# Side-chain changes in a minibinder against an archaeal thioredoxin

This site on an archaeal thioredoxin posed a mixed chemical problem. Exposed leucine, isoleucine and methionine side chains shared the surface with charged residues and open loop backbone, and a binder that covers polar groups must compensate for the water they lose.

Target sequence: MVLVEIFGTGCARCKRMNRNVEIAVGDLEIDAEIRKIESLDAMIERGVMLTPALYVDGEAKVVGHVPCVEDIKQILLGEK

Starting binder, 66 residues: SRERRRVIRMLREKLERVYERQKREPEQGGTEAEIREAVDKQFEASVYYIEKAGSVEAGRQMLNAL

Here is the predicted structure of the unmutated complex.
């Protein structure tokens, strides 16, 4: 099971990150837990300085922009 | 501190450039108003982070990432 964490302030970009992640996980048919983290204090605790941010299995993969679905698939497969 | 205020001012300037760029990239954001809100929320979150951590270095890292 892959842990996917999406850090964001709840704005439109963060919603698009969420949607793109859900599409990528569905397309790959992998077992993933998706957590949406919107607490600024949680972001400080984790050192997340810019949003939206995508973490996979505890590693920062994307910070400050919304990747396309194909990029997310490559990240989830361990190729990025 | 003067250095912290300078970094926050630079962050505002960089985020305004992000706003202008994202208006031209429709797949990155929504309407112009939604993009403005996202950029303004990021600025507020960044100021909160810098002030809570008490560190100019966090602000410099944000500038490098933007």
């Amino acid at each position: 099971m892959v842990l996917v964490e999406i850090f964001g302030t709840g704005c439109a970009r963060c919603k698009r990150m969420n949607r793109n992640v859900e599409i990528a996980v569905g397309d790959l048919e992998i077992d993933a837990e998706i957590r949406k983290i919107e607490s600024l204090d949680a972001m400080i605790e984790r050192g997340v300085m810019l949003t939206p941010a995508l973490y996979v299995d505890g590693e920062a993969k994307v910070v400050g922009h919304v990747p396309c679905v194909e990029d997310i698939k490559q990240i989830l497969l361990g190729e990025k | 501190s003067r250095e912290r205020r300078r970094v926050i001012r630079m962050l505002r300037e960089k985020l305004e450039r992000v706003y202008e760029r994202q208006k031209r990239e429709p797949e990155q954001g929504g309407t112009e108003a939604e993009i403005r809100e996202a950029v303004d929320k990021q600025f507020e979150a960044s100021v909160y982070y810098i002030e809570k951590a008490g560190s100019v270095e966090a602000g410099r890292q944000m500038l490098n990432a933007l």

At the start, the binder's second helix laid Tyr48, Tyr49 and Lys52 across target Leu40, Asp41 and Ile44, while its Gln42 hydrogen-bonded to the backbone of target Met49 and Thr51. The third helix and tail covered target Met49 and Leu50. All structures were computed models, so the binding outcomes were predictions rather than measurements. Each mutant was made from, and compared with, the best design so far, called the working design.

Mutant 1. Binding was evaluated for glutamine in place of Glu27 with tryptophan in place of Tyr48, and the pair was predicted to hurt it. Tyr48 had rested on target Leu40 and Ile44 and hydrogen-bonded to Asp41, whereas Glu27 had only grazed target Arg16. The mutant could not be placed reliably, and neither mutation could be blamed alone.

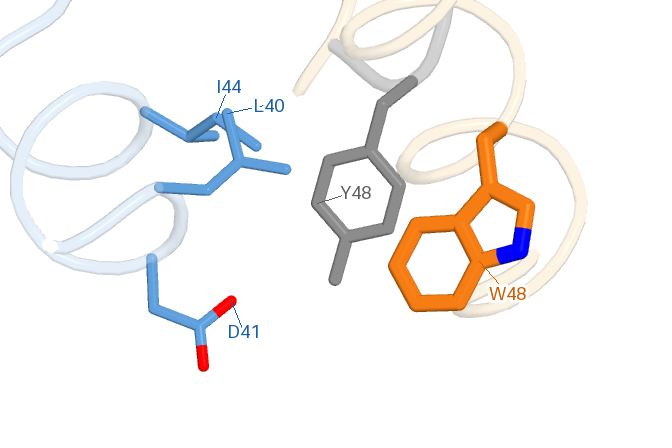
Tryptophan (orange) in place of Tyr48 (gray), with target Leu40, Asp41 and Ile44 in blue. In every panel, a dashed line is a polar contact in that particular model; the text counts only contacts that most of the models share.

Mutant 2. The complex with histidine in place of Tyr48 was predicted to hold less tightly than that of the working design. No dependable binding geometry emerged. Histidine's smaller, more polar ring may have been unable to cover target Leu40 and Ile44 while reaching Asp41.

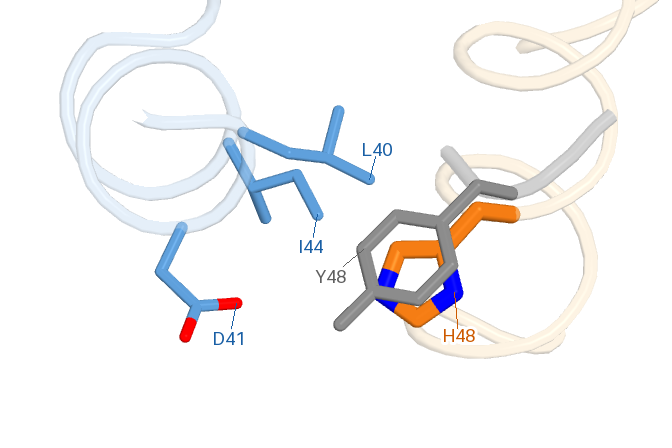
Histidine in place of Tyr48, with target Leu40, Asp41 and Ile44.

Mutant 3. With arginine in place of Gln22 and methionine in place of Ala65, the binder was predicted to be far superior. Both old residues had scarcely reached the target. In a shifted pose, Arg22 lay against target Arg13, despite their like charges, and made hydrogen bonds involving backbone with Arg13 and Thr51. Met65 covered target Ile44, Gly47 and Met49, and binder Glu25 gained a salt bridge to Arg13. The credit could not be divided, and both mutations were carried forward.

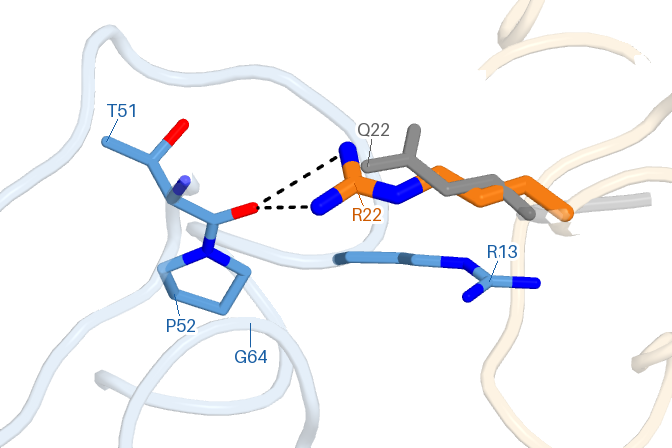
Arginine in place of Gln22, with target Arg13, Thr51, Pro52 and Gly64, the old binder overlaid on the new pose.

Mutant 4. With phenylalanine in place of Met65, the modelled interaction was essentially unaffected. The ring kept target Gly47 and Met49 but lost Ile44, while binder Tyr49 gained a hydrogen bond to target Asp41. Either hydrophobic side chain seemed to suit this third-helix position, and methionine stayed.

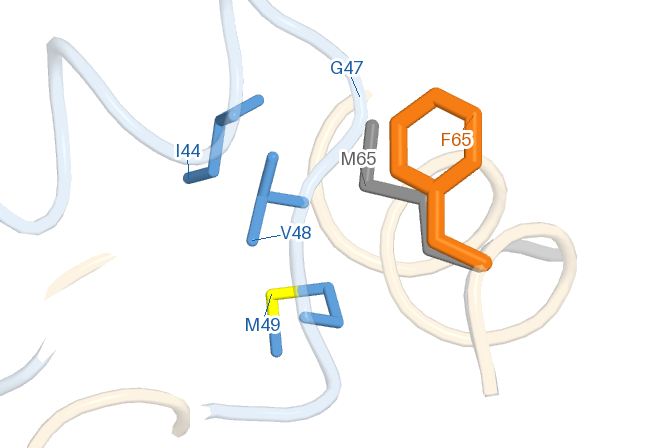
Phenylalanine in place of Met65, with target Ile44, Gly47, Val48 and Met49.

Mutant 5. The prediction for isoleucine in place of Arg22 was a setback. This first-helix position lost its hydrogen bonds and now hardly met target Arg13. The binder shifted, and its Glu25 lost the salt bridge to Arg13. New contacts elsewhere apparently did not make up the difference.

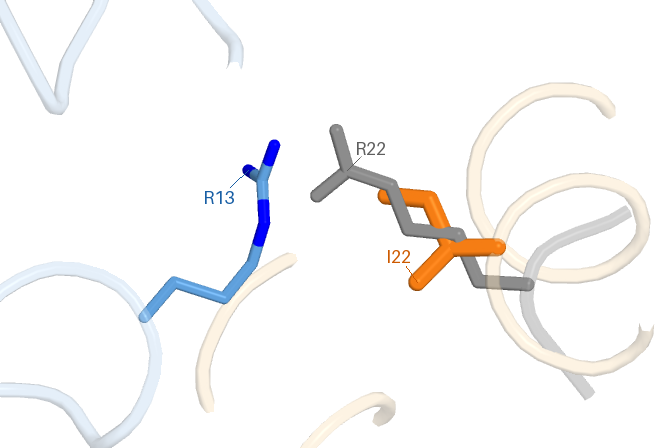
Isoleucine in place of Arg22, with target Arg13, the old binder overlaid on the new pose.

Mutant 6. The model suggested that glutamate in place of Gln28 with tyrosine in place of Met62 left affinity far lower. Loop residue Gln28 had touched target Arg13, His65 and Val66, hydrogen-bonding to the Val66 backbone, and Met62 had lain on target Ile44 and Met49. Without a trustworthy pose, the cause remained unresolved.

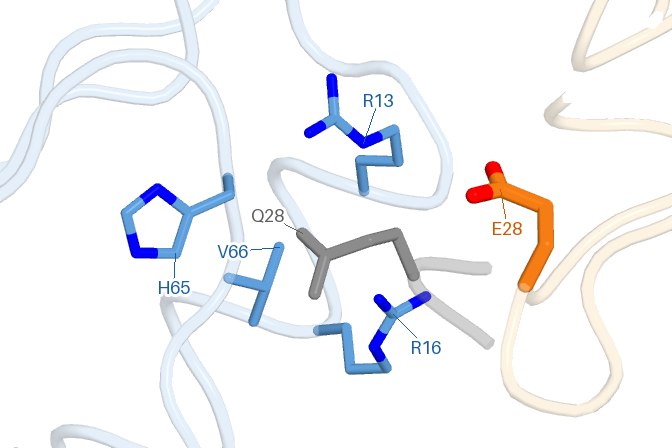
Glutamate in place of Gln28, with target Arg13, Arg16, His65 and Val66.

Mutant 7. Binding was computed for tryptophan in place of Tyr49, which hurt it greatly. Tyr49 had fitted against target Leu40, Asp41 and Ile44. The larger indole may not have fitted there, although the mutant's placement was too uncertain to show this.

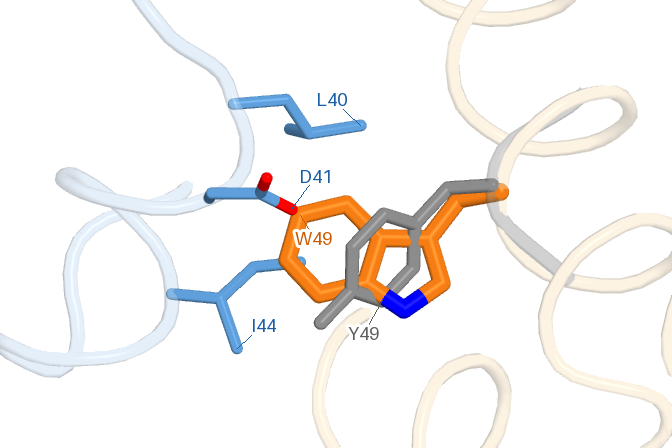
Tryptophan in place of Tyr49, overlaid on the earlier pose, with target Leu40, Asp41 and Ile44.

Mutant 8. The complex with tyrosine in place of Gly29 was predicted to be looser. The loop glycine had made a backbone hydrogen bond with target Arg13, whereas tyrosine only brushed Arg13 and Arg16. The pose moved and binder Arg22 lost its hydrogen bonds. Glycine may have allowed a loop shape that tyrosine could not adopt.

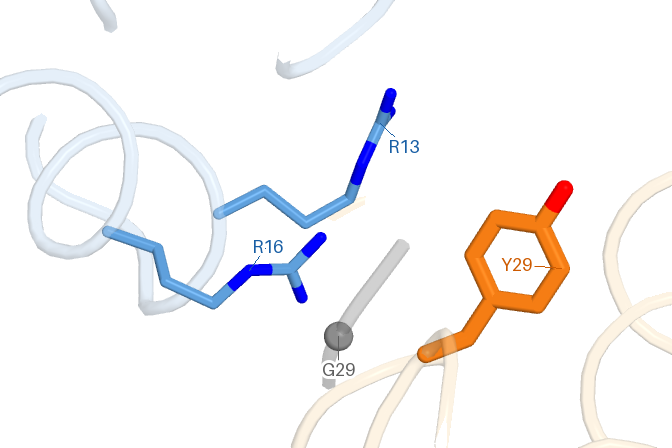
Tyrosine in place of Gly29, with target Arg13 and Arg16.

Mutant 9. With tryptophan in place of Arg22, the binder was predicted to be superior. Trp22 still leaned on target Arg13, and as the pose shifted, binder Glu34 and Gln42 regained contact with target Ala12 and Leu50, respectively. An aromatic face can sit against arginine without charge repulsion, which plausibly outweighed the lost hydrogen bonds and Glu25 salt bridge. Trp22 was kept.

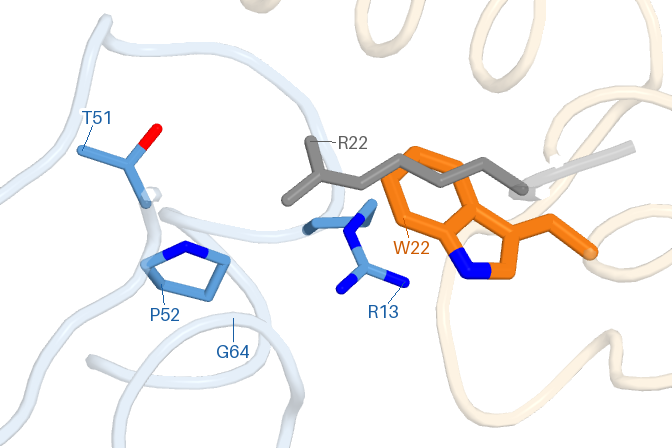
Tryptophan in place of Arg22, with target Arg13, Thr51, Pro52 and Gly64.

Mutant 10. With glutamine in place of Tyr48, the modelled interaction was strongly disfavoured. Glutamine made no lasting contact where tyrosine had engaged target Leu40, Asp41 and Ile44, and the binder moved. Like the histidine result, this suggested that hydrogen-bonding ability was insufficient without tyrosine's reach and packing surface.

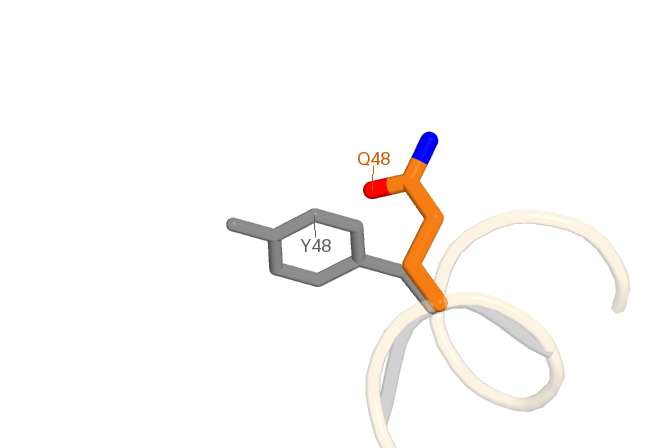
Glutamine in place of Tyr48, the old binder overlaid on the new pose, with no target residue near enough to draw.

Mutant 11. The prediction for phenylalanine in place of Leu66 was a large setback. Both versions of the binder's last residue touched target Leu50, but binder Lys52 lost its salt bridge to target Asp41. The local contacts did not explain so large a penalty.

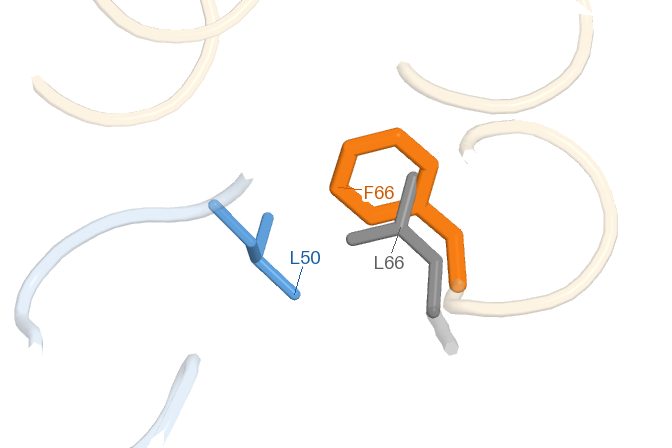
Phenylalanine in place of Leu66, with target Leu50.

Mutant 12. The model suggested that tyrosine in place of Ala45 left affinity higher than before. From the second helix, alanine had barely reached target Thr9 and Leu40. Tyrosine spread over target Leu40, Met43, Ile44, Val48 and Met49 and hydrogen-bonded to the Val48 backbone. Filling this hydrophobic hollow probably outweighed two hydrogen bonds lost elsewhere. Tyr45 joined the working design.

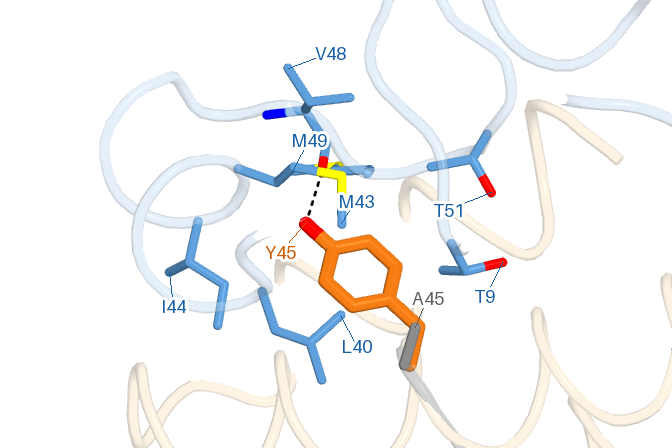
Tyrosine in place of Ala45, with target Leu40, Met43, Ile44, Val48 and Met49.

Mutant 13. Binding was computed for glutamate in place of Gln28, this time alone, which neither helped nor hurt. A salt bridge to target Arg13 replaced hydrogen bonds with Arg13 and Arg16, apparently an even trade, and Gln28 stayed. This cast suspicion on Tyr62 in mutant 6, although the working design had changed since then.

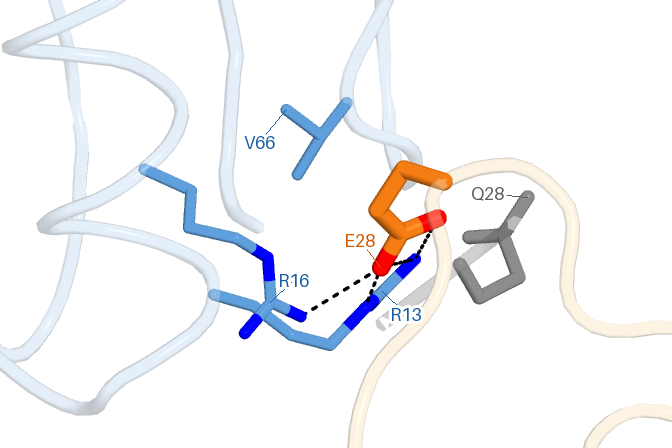
Glutamate in place of Gln28, with target Arg13, Arg16 and Val66.

Mutant 14. The complex with valine in place of Trp22 was predicted to hold about as tightly as before. Valine still touched target Arg13, and binder Ala38 and Lys41 gained contact with target Cys11. A ring therefore seemed dispensable here. The similar isoleucine had fared poorly, but in an earlier design and with little Arg13 contact. Trp22 remained.

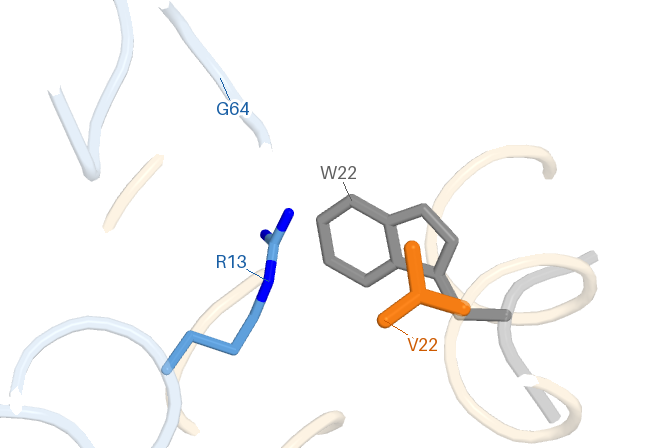
Valine in place of Trp22, with target Arg13 and Gly64.

Mutant 15. With tryptophan in place of Gly30 and arginine in place of Tyr48, the binder was predicted to be inferior. Trp30 gained contact with target Ala12, Arg13 and Arg16, but Arg48 only skimmed target Leu40 and Ile44 and lacked the hydrogen bond to Asp41. Earlier results made the loss of Tyr48 the likelier cause, though this pair did not isolate it.

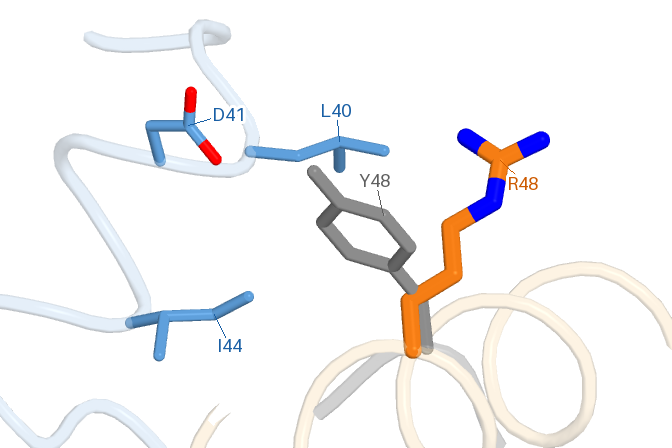
Arginine in place of Tyr48, with target Leu40, Asp41 and Ile44.

Mutant 16. With glutamate in place of Gly30, the modelled interaction was favoured. Glycine had just reached target Arg16, whereas glutamate formed salt bridges with both Arg13 and Arg16. Binder Glu27 also paired with both, although Gln28 lost its hydrogen bond to Arg13. An acidic loop facing two arginines was the likely advantage, and Glu30 was carried forward.

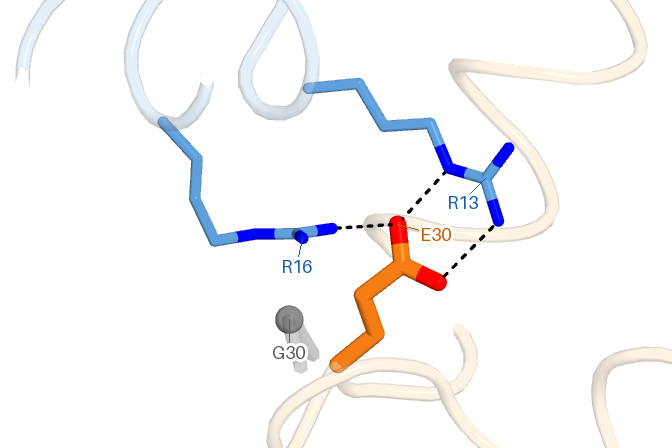
Glutamate in place of Gly30, with target Arg13 and Arg16.

Mutant 17. The prediction for tryptophan in place of Lys41 was a neutral change. The second-helix lysine had grazed target Thr9 and Cys11. Tryptophan settled on Thr9, Gly10 and Leu40, but binder Tyr45 lost its packing against target Val48, perhaps cancelling the gain. Lys41 stayed.

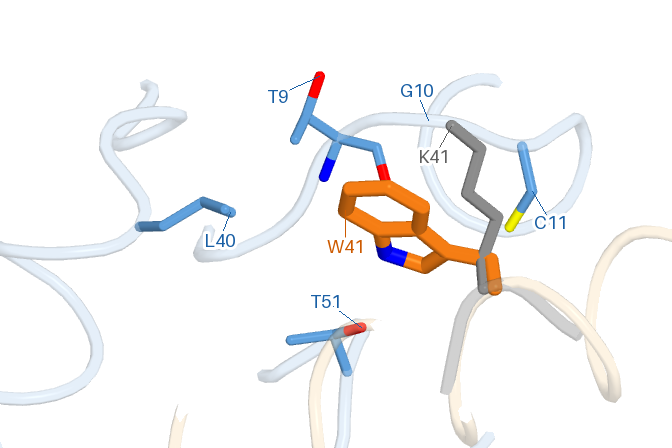
Tryptophan in place of Lys41, with target Thr9, Gly10, Cys11, Leu40 and Thr51.

Mutant 18. The model suggested that methionine in place of Gln28 with tyrosine in place of Glu37 left affinity lower. Both new residues touched the target, but Met28 lacked glutamine's hydrogen bonds to target Arg16, Asn20 and Val66, and Tyr37 lacked glutamate's bond to the target Ala12 backbone. Binder Glu27 also lost its salt bridge to Arg16. Lost polar contacts probably mattered, though neither mutation was tested alone.

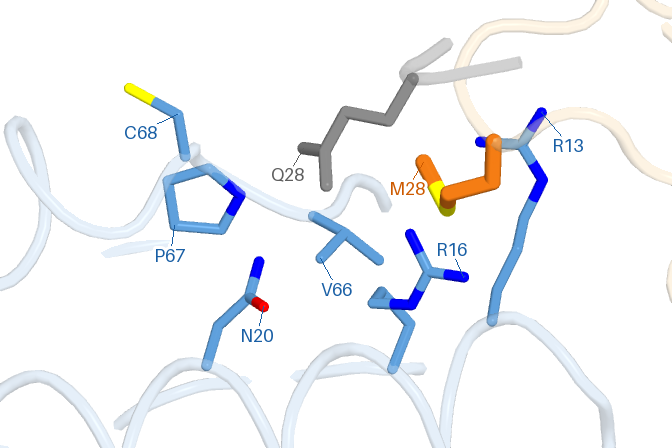
Methionine in place of Gln28, with target Arg13, Arg16, Asn20 and Val66.

Mutant 16 was the best design overall, carrying Trp22, Glu30, Tyr45 and Met65. It was predicted to bind far better than the start, and its interface was modelled with confidence.

Final sequence: SRERRRVIRMLREKLERVYERWKREPEQGETEAEIREAVDKQFEYSVYYIEKAGSVEAGRQMLNML

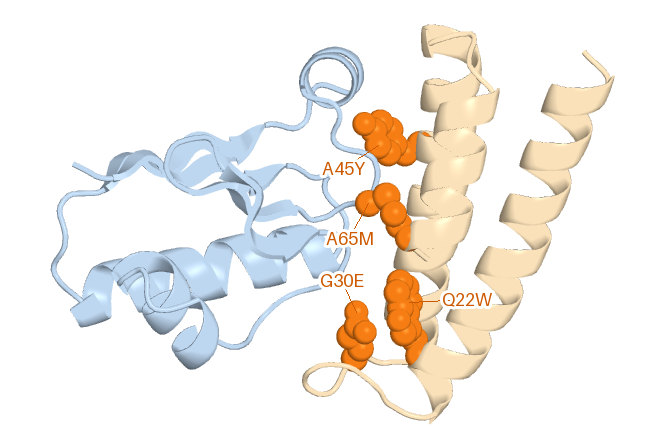
The final complex, with the target pale blue, the binder pale orange and side chains that differ from the start as orange spheres.

On the target's hydrophobic patch, the predictions favoured tyrosines at binder positions 45, 48 and 49, with Tyr45 hydrogen-bonding to the target Val48 backbone and Tyr48 to target Asp41. Methionine or phenylalanine suited position 65, beside target Met49, and leucine suited 66. Binder Gln42 and Lys52 supplied polar contacts but were never varied.

Opposite target Arg13 and Arg16, the predictions favoured a polar, acidic binder loop, with glutamate at 30, glycine at 29 and glutamine or glutamate at 28, supported by an uncharged residue at 22 that kept contact with Arg13. They argued against replacing Tyr48, enlarging binder residues 29, 49 or 66, or trading hydrogen bonds around the loop for packing alone.